Reading the interface of a minibinder for RaiA

The starting design is a 75-residue minibinder that lays two helices against its target, the ribosome-associated translation inhibitor RaiA. They cover parts of two target helices and the neighbouring loops.

Target sequence: MQTQVSILHHDYPAHVRDLIETRLQHLEKFYERLVSARALLERHNTEHRVEIVANAGGGAVLVFDARAETFSQAIEEAFAGMENQLKKHNQKQGQERRRENRRA

Starting design: SEEERRVRRVGQRLYQRAARAFRAVRHREGLGDARRAAERVKDAVAEATDLPTLDRLEVELDRVERDVRRAVAAQ

Modelled complex:
Amino acid sequence: MQTQVSILHHDYPAHVRDLIETRLQHLEKFYERLVSARALLERHNTEHRVEIVANAGGGAVLVFDARAETFSQAIEEAFAGMENQLKKHNQKQGQERRRENRRA
Amino acid sequence: SEEERRVRRVGQRLYQRAARAFRAVRHREGLGDARRAAERVKDAVAEATDLPTLDRLEVELDRVERDVRRAVAAQ
Repeated sequence: MQTQVSILHHDYPAHVRDLIETRLQHLEKFYERLVSARALLERHNTEHRVEIVANAGGGAVLVFDARAETFSQAIEEAFAGMENQLKKHNQKQGQERRRENRRA
Repeated sequence: SEEERRVRRVGQRLYQRAARAFRAVRHREGLGDARRAAERVKDAVAEATDLPTLDRLEVELDRVERDVRRAVAAQ
């Protein structure tokens, strides 16, 4: 799966970028057909913003945006939110496959 | 450089340890002090760019990990 990390208005050391890229790769376990995922990390004073965009294929693009006063909260909220969206998307796709199979 | 590679490696290791400590207590009632301590060290590691800073944070993280273990065991 393809991943990208973008950082605005703050310099984080390389180990942060590496760890976020690893977390993005792990999103595949919630939806194996995931095509790509990217994260945008942005900081304005004490507000930390993390936006995750996941391309689930078939024209489906999922977006989750979290803002928090700490880096840790923003990261965990963004990934938890995207993981939940991917789980729901996976369930929806499984339901569509079952309906198609019954018609055969 | 060799120093940059070492900062990256040590930073990654300490971040993962701090993240584990934070996750162990972030949803537990009554453990707010332990949660805040783990969060502070985790965020400080995310800002650290040199070995002296990481060495100091490792000492603090050792203490945070002990405190988290004790707090969780007391529940």

On the binder's first helix, Arg8 forms a salt bridge with target Asp18, while Gln12, Tyr15 and Gln16 gather around target Leu19. On the second, Glu39, Lys42, Asp43 and Ala46 meet the target stretch from Thr70 to Gln73, and Glu47 reaches target His10 and Arg43.

All structures and outcomes here come from computation, not from experiment. Each round makes a mutation in the parent, the best design so far, and is judged against it.

Round 1. Binder Arg8 lies against target Ala14 and His15 as it pairs with Asp18. What does R8K do?

Result: The variant scores below the parent, and Arg8 stays. It cannot be placed on the target with confidence, so its contacts are unknown. Lysine keeps the charge, which suggests that arginine's reach or its broad guanidinium group also matters.

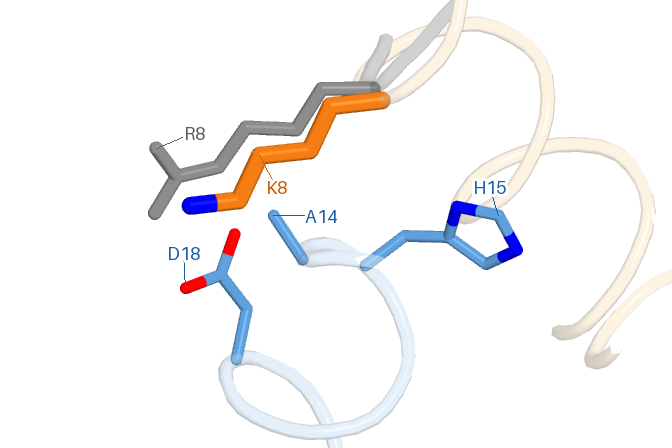
R8K laid onto the parent's pose near target Ala14, His15 and Asp18, with the old side chain gray, the new one orange and target residues blue. Only one of the repeated predictions is pictured each time, with dashes for its possible hydrogen bonds; only those that persist from model to model count as bonds in the text.

Round 2. The ring of binder Tyr15 rests on target Leu19 and Phe71. How does Y15M fare?

Result: It scores below the parent and is set aside. No reliable binding arrangement emerges to explain this, though a flexible methionine may fit the hydrophobic patch less well.

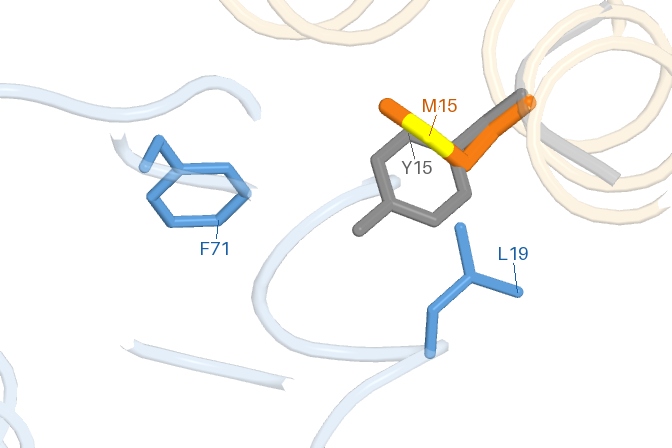
Y15M laid onto the parent's pose, with target Leu19 and Phe71.

Round 3. Binder Asp43 touches target Phe71 and hydrogen-bonds to the backbone of Phe71 and Ser72 and to the Ser72 side chain. What follows from D43E?

Result: Glutamate scores below aspartate, so the parent stands. The variant's placement is uncertain. Backbone groups cannot easily move to meet a partner, and one extra methylene may carry the carboxylate out of position.

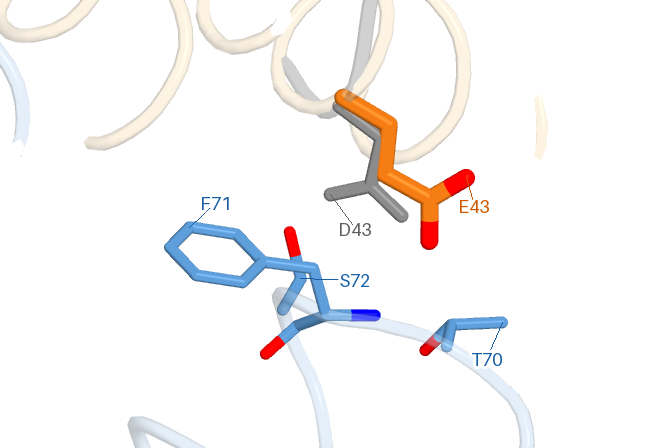
D43E laid onto the parent's pose, with target Thr70, Phe71 and Ser72.

Round 4. Binder Lys42 sits against target Ser72 and hydrogen-bonds to it. What happens with K42M?

Result: This design scores far above the parent and takes its place. Met42 still touches Ser72, without the hydrogen bond. Binder Phe22 gains contact with target Gln73, while binder Asp43 stops packing against Phe71. A plausible reason is that lysine's charge is costly to bury here, and its hydrogen bond does not repay that cost.

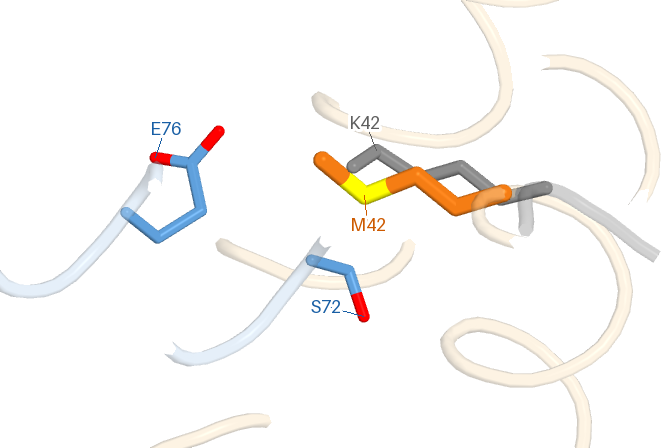
K42M with target Ser72 and Glu76.

Round 5. In the new parent, binder Arg8 still meets target Ala14, His15 and Asp18. What is the effect of R8A?

Result: Alanine scores far below arginine and is not kept. It only grazes His15 and Asp18, and the salt bridge is gone. Together with the lysine variant, this suggests that the site favors both the charge and the shape of arginine.

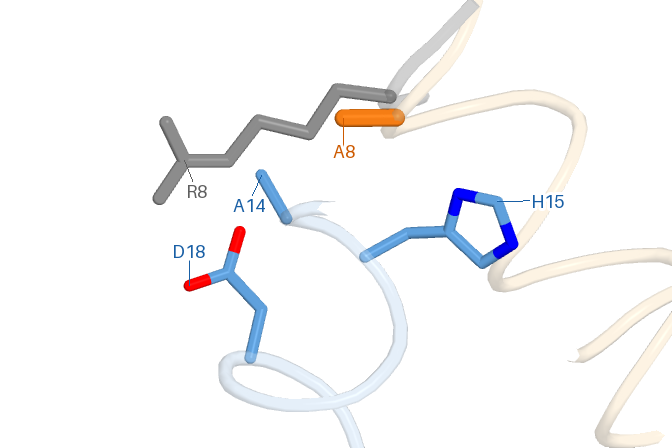
R8A with target Ala14, His15 and Asp18.

Round 6. Binder Met42 leans on target Ser72. How does M42Q compare?

Result: The two score about level, and Met42 stays. Gln42 touches Ser72 and hydrogen-bonds to it, and binder Asp43 regains packing and a backbone hydrogen bond with target Phe71. Since a neutral polar side chain does as well as methionine, the earlier gain probably owes more to removing lysine than to adding hydrophobic surface.

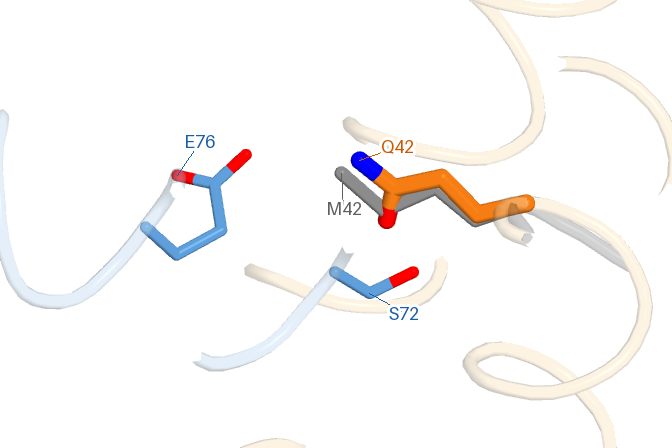
M42Q with target Ser72 and Glu76.

Round 7. Binder Glu39 lies against target Thr70 and forms a hydrogen bond with it. What does E39T bring?

Result: It scores far below the parent and is dropped. Thr39 touches Thr70 but makes no hydrogen bond. On the first helix, binder Gln16 loses target Leu19, and binder Phe22 loses Ser72 and Gln73. In this parent, the glutamate may help seat the binder as a whole.

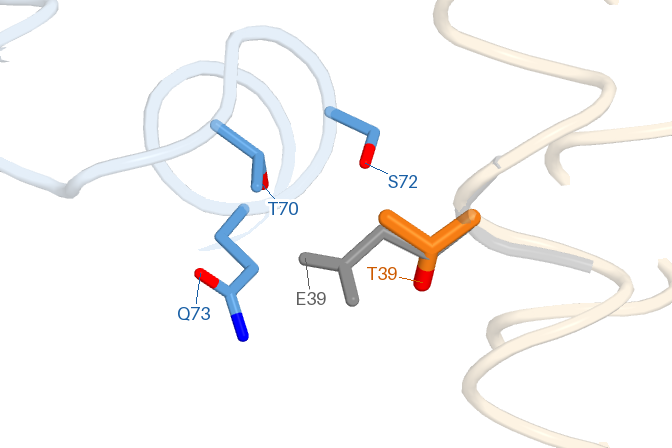
E39T with target Thr70, Ser72 and Gln73.

Round 8. Binder Glu39 reaches target Thr70 with a carboxylate, which aspartate carries on a shorter side chain. How does E39D fare?

Result: The variant scores far below the parent, so Glu39 remains. Yet Asp39 hydrogen-bonds to target Thr70, Ser72 and Gln73, and binder Asp43 gains packing against Phe71. These contacts do not explain the drop, a reminder that added hydrogen bonds in a model need not improve a design.

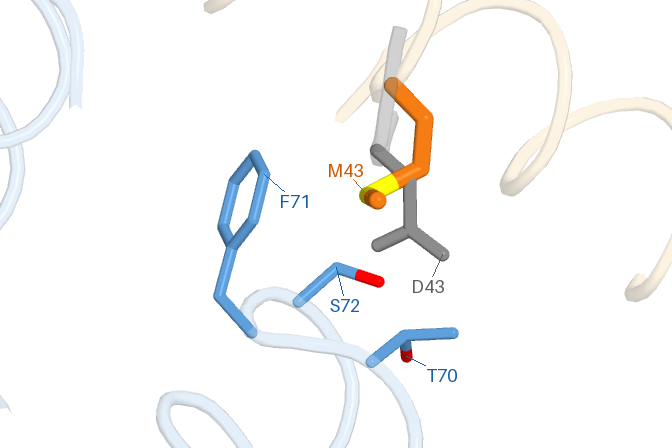
E39D with target Thr70, Ser72 and Gln73.

Round 9. Binder Asp43 hydrogen-bonds to both the backbone and the side chain of target Ser72. What comes of D43M?

Result: Methionine scores far below aspartate and is discarded, with no dependable placement on the target. It cannot reproduce the carboxylate's hydrogen bonds. As glutamate also falls short, the site appears to favor an acid of aspartate's length.

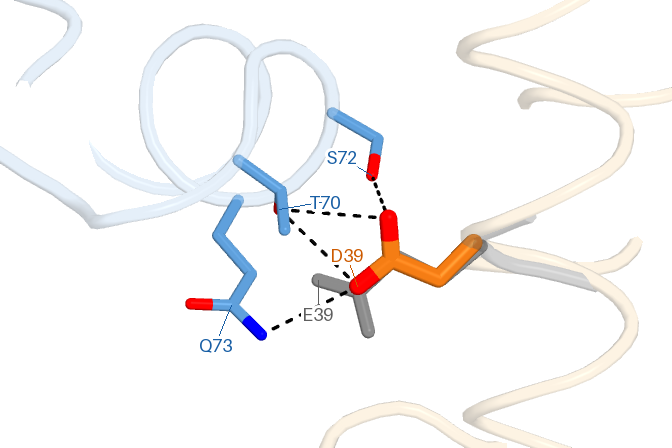
D43M with target Thr70, Phe71 and Ser72.

Round 10. The methyl group of binder Ala46 touches target Phe71. What does A46M do?

Result: The design scores far below the parent, and Ala46 is retained. Met46 reaches target Tyr12, Val16, Phe71 and Ile75, and binder Gln12 gains a hydrogen bond to Thr22. However, binder Tyr15, Gln16 and Phe22 lose their respective contacts with target Phe71, Leu19 and Ser72. The larger side chain probably makes room for itself by shifting the first helix.

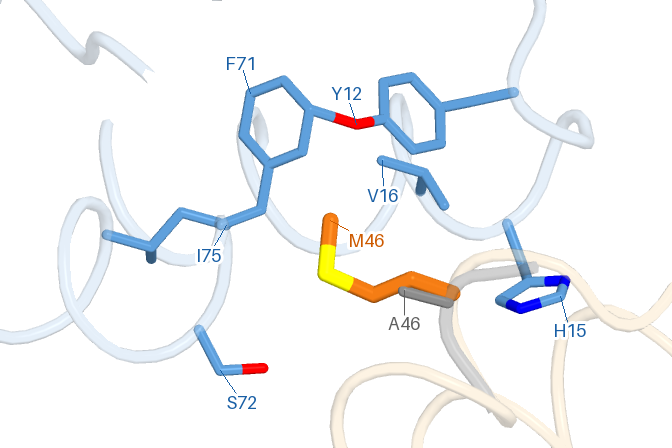
A46M with target Tyr12, Val16, Phe71 and Ile75.

Round 11. Binder Tyr15 spans target Leu19 and Phe71 from the first helix. What happens with Y15P?

Result: It scores about level with the parent and is not carried forward. Pro15 contacts target His15 and Leu19. Binder Met42 gains target Phe71 and Ile75, and binder Arg23 meets target Arg23, while binder Arg8 loses Ala14 and binder Gln12 loses Leu19. Proline usually strains a helix, so the new packing may be offsetting a cost. The aromatic ring itself seems dispensable.

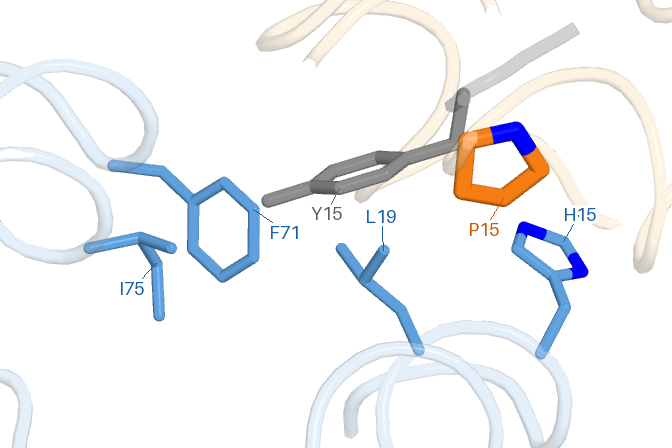
Y15P with target His15, Leu19, Phe71 and Ile75.

Round 12. Binder Gln12 rests on target Leu19. How does Q12L compare?

Result: Leucine scores above glutamine, and the parent becomes K42M+Q12L. Leu12 lies against both Asp18 and Leu19 of the target, although binder Gln16 loses Leu19 and binder Phe22 loses Ser72 and Gln73. A nonpolar side chain likely covers the target's leucine better than an amide, which must give up water to do so.

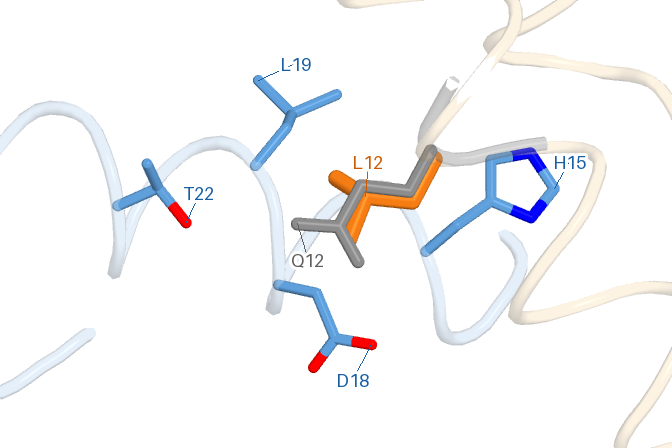
Q12L with target His15, Asp18, Leu19 and Thr22.

Round 13. One helical turn from Leu12, binder Tyr15 still contacts target Leu19 and Phe71. What is the effect of Y15L?

Result: The variant scores above the parent and replaces it. Leu15 settles against target His15, Val16 and Leu19. Binder Phe22 recovers Ser72 and Gln73, and target Glu76 gains contact with binder Arg23 while losing binder Met42. Leucine's compact, branched shape may suit this surface. Hydrophobicity alone seems insufficient given the methionine result, though that comes from a different parent.

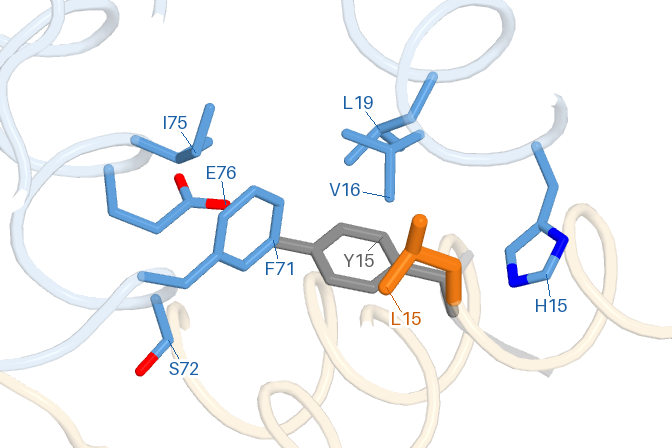
Y15L with target His15, Val16, Leu19 and Phe71.

Round 14. In K42M+Q12L+Y15L, binder Glu39 touches target Thr70 and hydrogen-bonds to Thr70 and Gln73. What does E39T do here?

Result: This time it scores about the same as the parent, which is kept. Thr39 stays against Thr70 without the hydrogen bonds, and binder Met42 loses target Ile75. Unlike in round 7, the first helix holds its contacts. Perhaps the two leucines now seat it well enough that the binder depends less on Glu39.

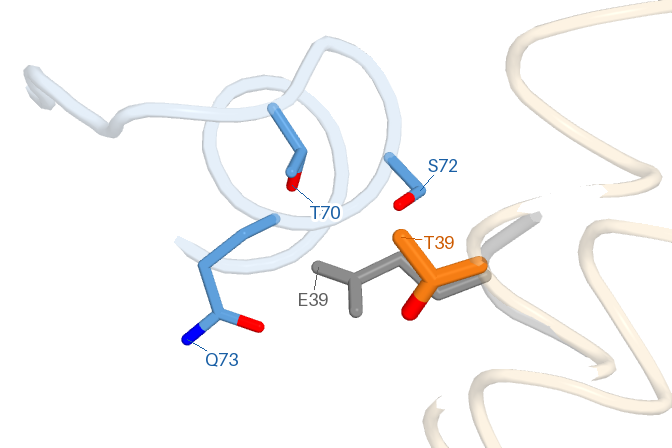
E39T with target Thr70, Ser72 and Gln73.

Round 15. Binder Arg23 forms a salt bridge with target Glu76 but also sits near the like charge of target Arg23. What follows from R23N?

Result: The score is essentially unchanged, and the binder keeps Arg23. Asn23 touches Glu76 and hydrogen-bonds to it. Binder Arg26 gains a hydrogen bond to the Glu76 backbone, binder Asp43 gains Thr70, and binder Met42 loses Ile75. Removing an attraction and a repulsion together may leave the balance much as it is.

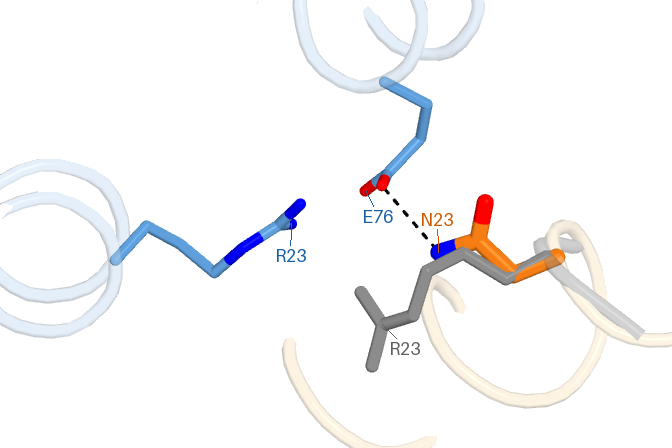
R23N with target Arg23 and Glu76.

Round 16. Binder Thr49, in a loop, only brushes target Pro13. How does T49F fare?

Result: It scores on a par with the parent and is not adopted. Phe49 spreads over target Asp11, Tyr12 and Pro13. The added contact brings no evident gain, possibly because it lies at the rim of the interface.

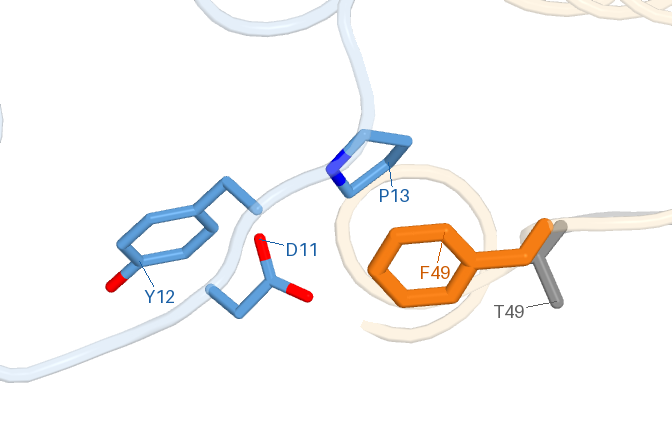
T49F with target Asp11, Tyr12 and Pro13.

The best design overall is K42M+Q12L+Y15L. It scores far above the start, and its interface is predicted with confidence.

Final design: SEEERRVRRVGLRLLQRAARAFRAVRHREGLGDARRAAERVMDAVAEATDLPTLDRLEVELDRVERDVRRAVAAQ

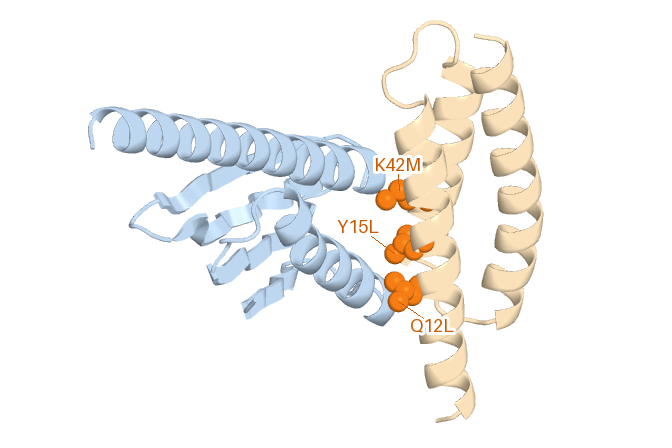
The final complex, with the target pale blue, the binder pale orange and the side chains changed by K42M+Q12L+Y15L as orange spheres.

Against this face of RaiA, the predictions favor a first helix with leucines at binder positions 12 and 15 around target Leu19, and an arginine at 8 to reach target Asp18. On the second helix they favor an uncharged residue at 42 beside target Ser72, methionine or glutamine alike, an aspartate at 43 to hydrogen-bond to the Phe71 and Ser72 backbone, and a small side chain at 46 against Phe71. Glutamate is the safest choice at 39, although threonine matches it once both leucines are present. Binder positions 23 and 49 tolerate the mutations tried, while Phe22 and Glu47 contact the target but are untested.

The predictions disfavor lysine at binder position 42, lysine or alanine at 8, aspartate at 39, a longer side chain at 43, and methionine at 15 or 46. At this site, a side chain's fit appears to count for more than how many target residues it touches.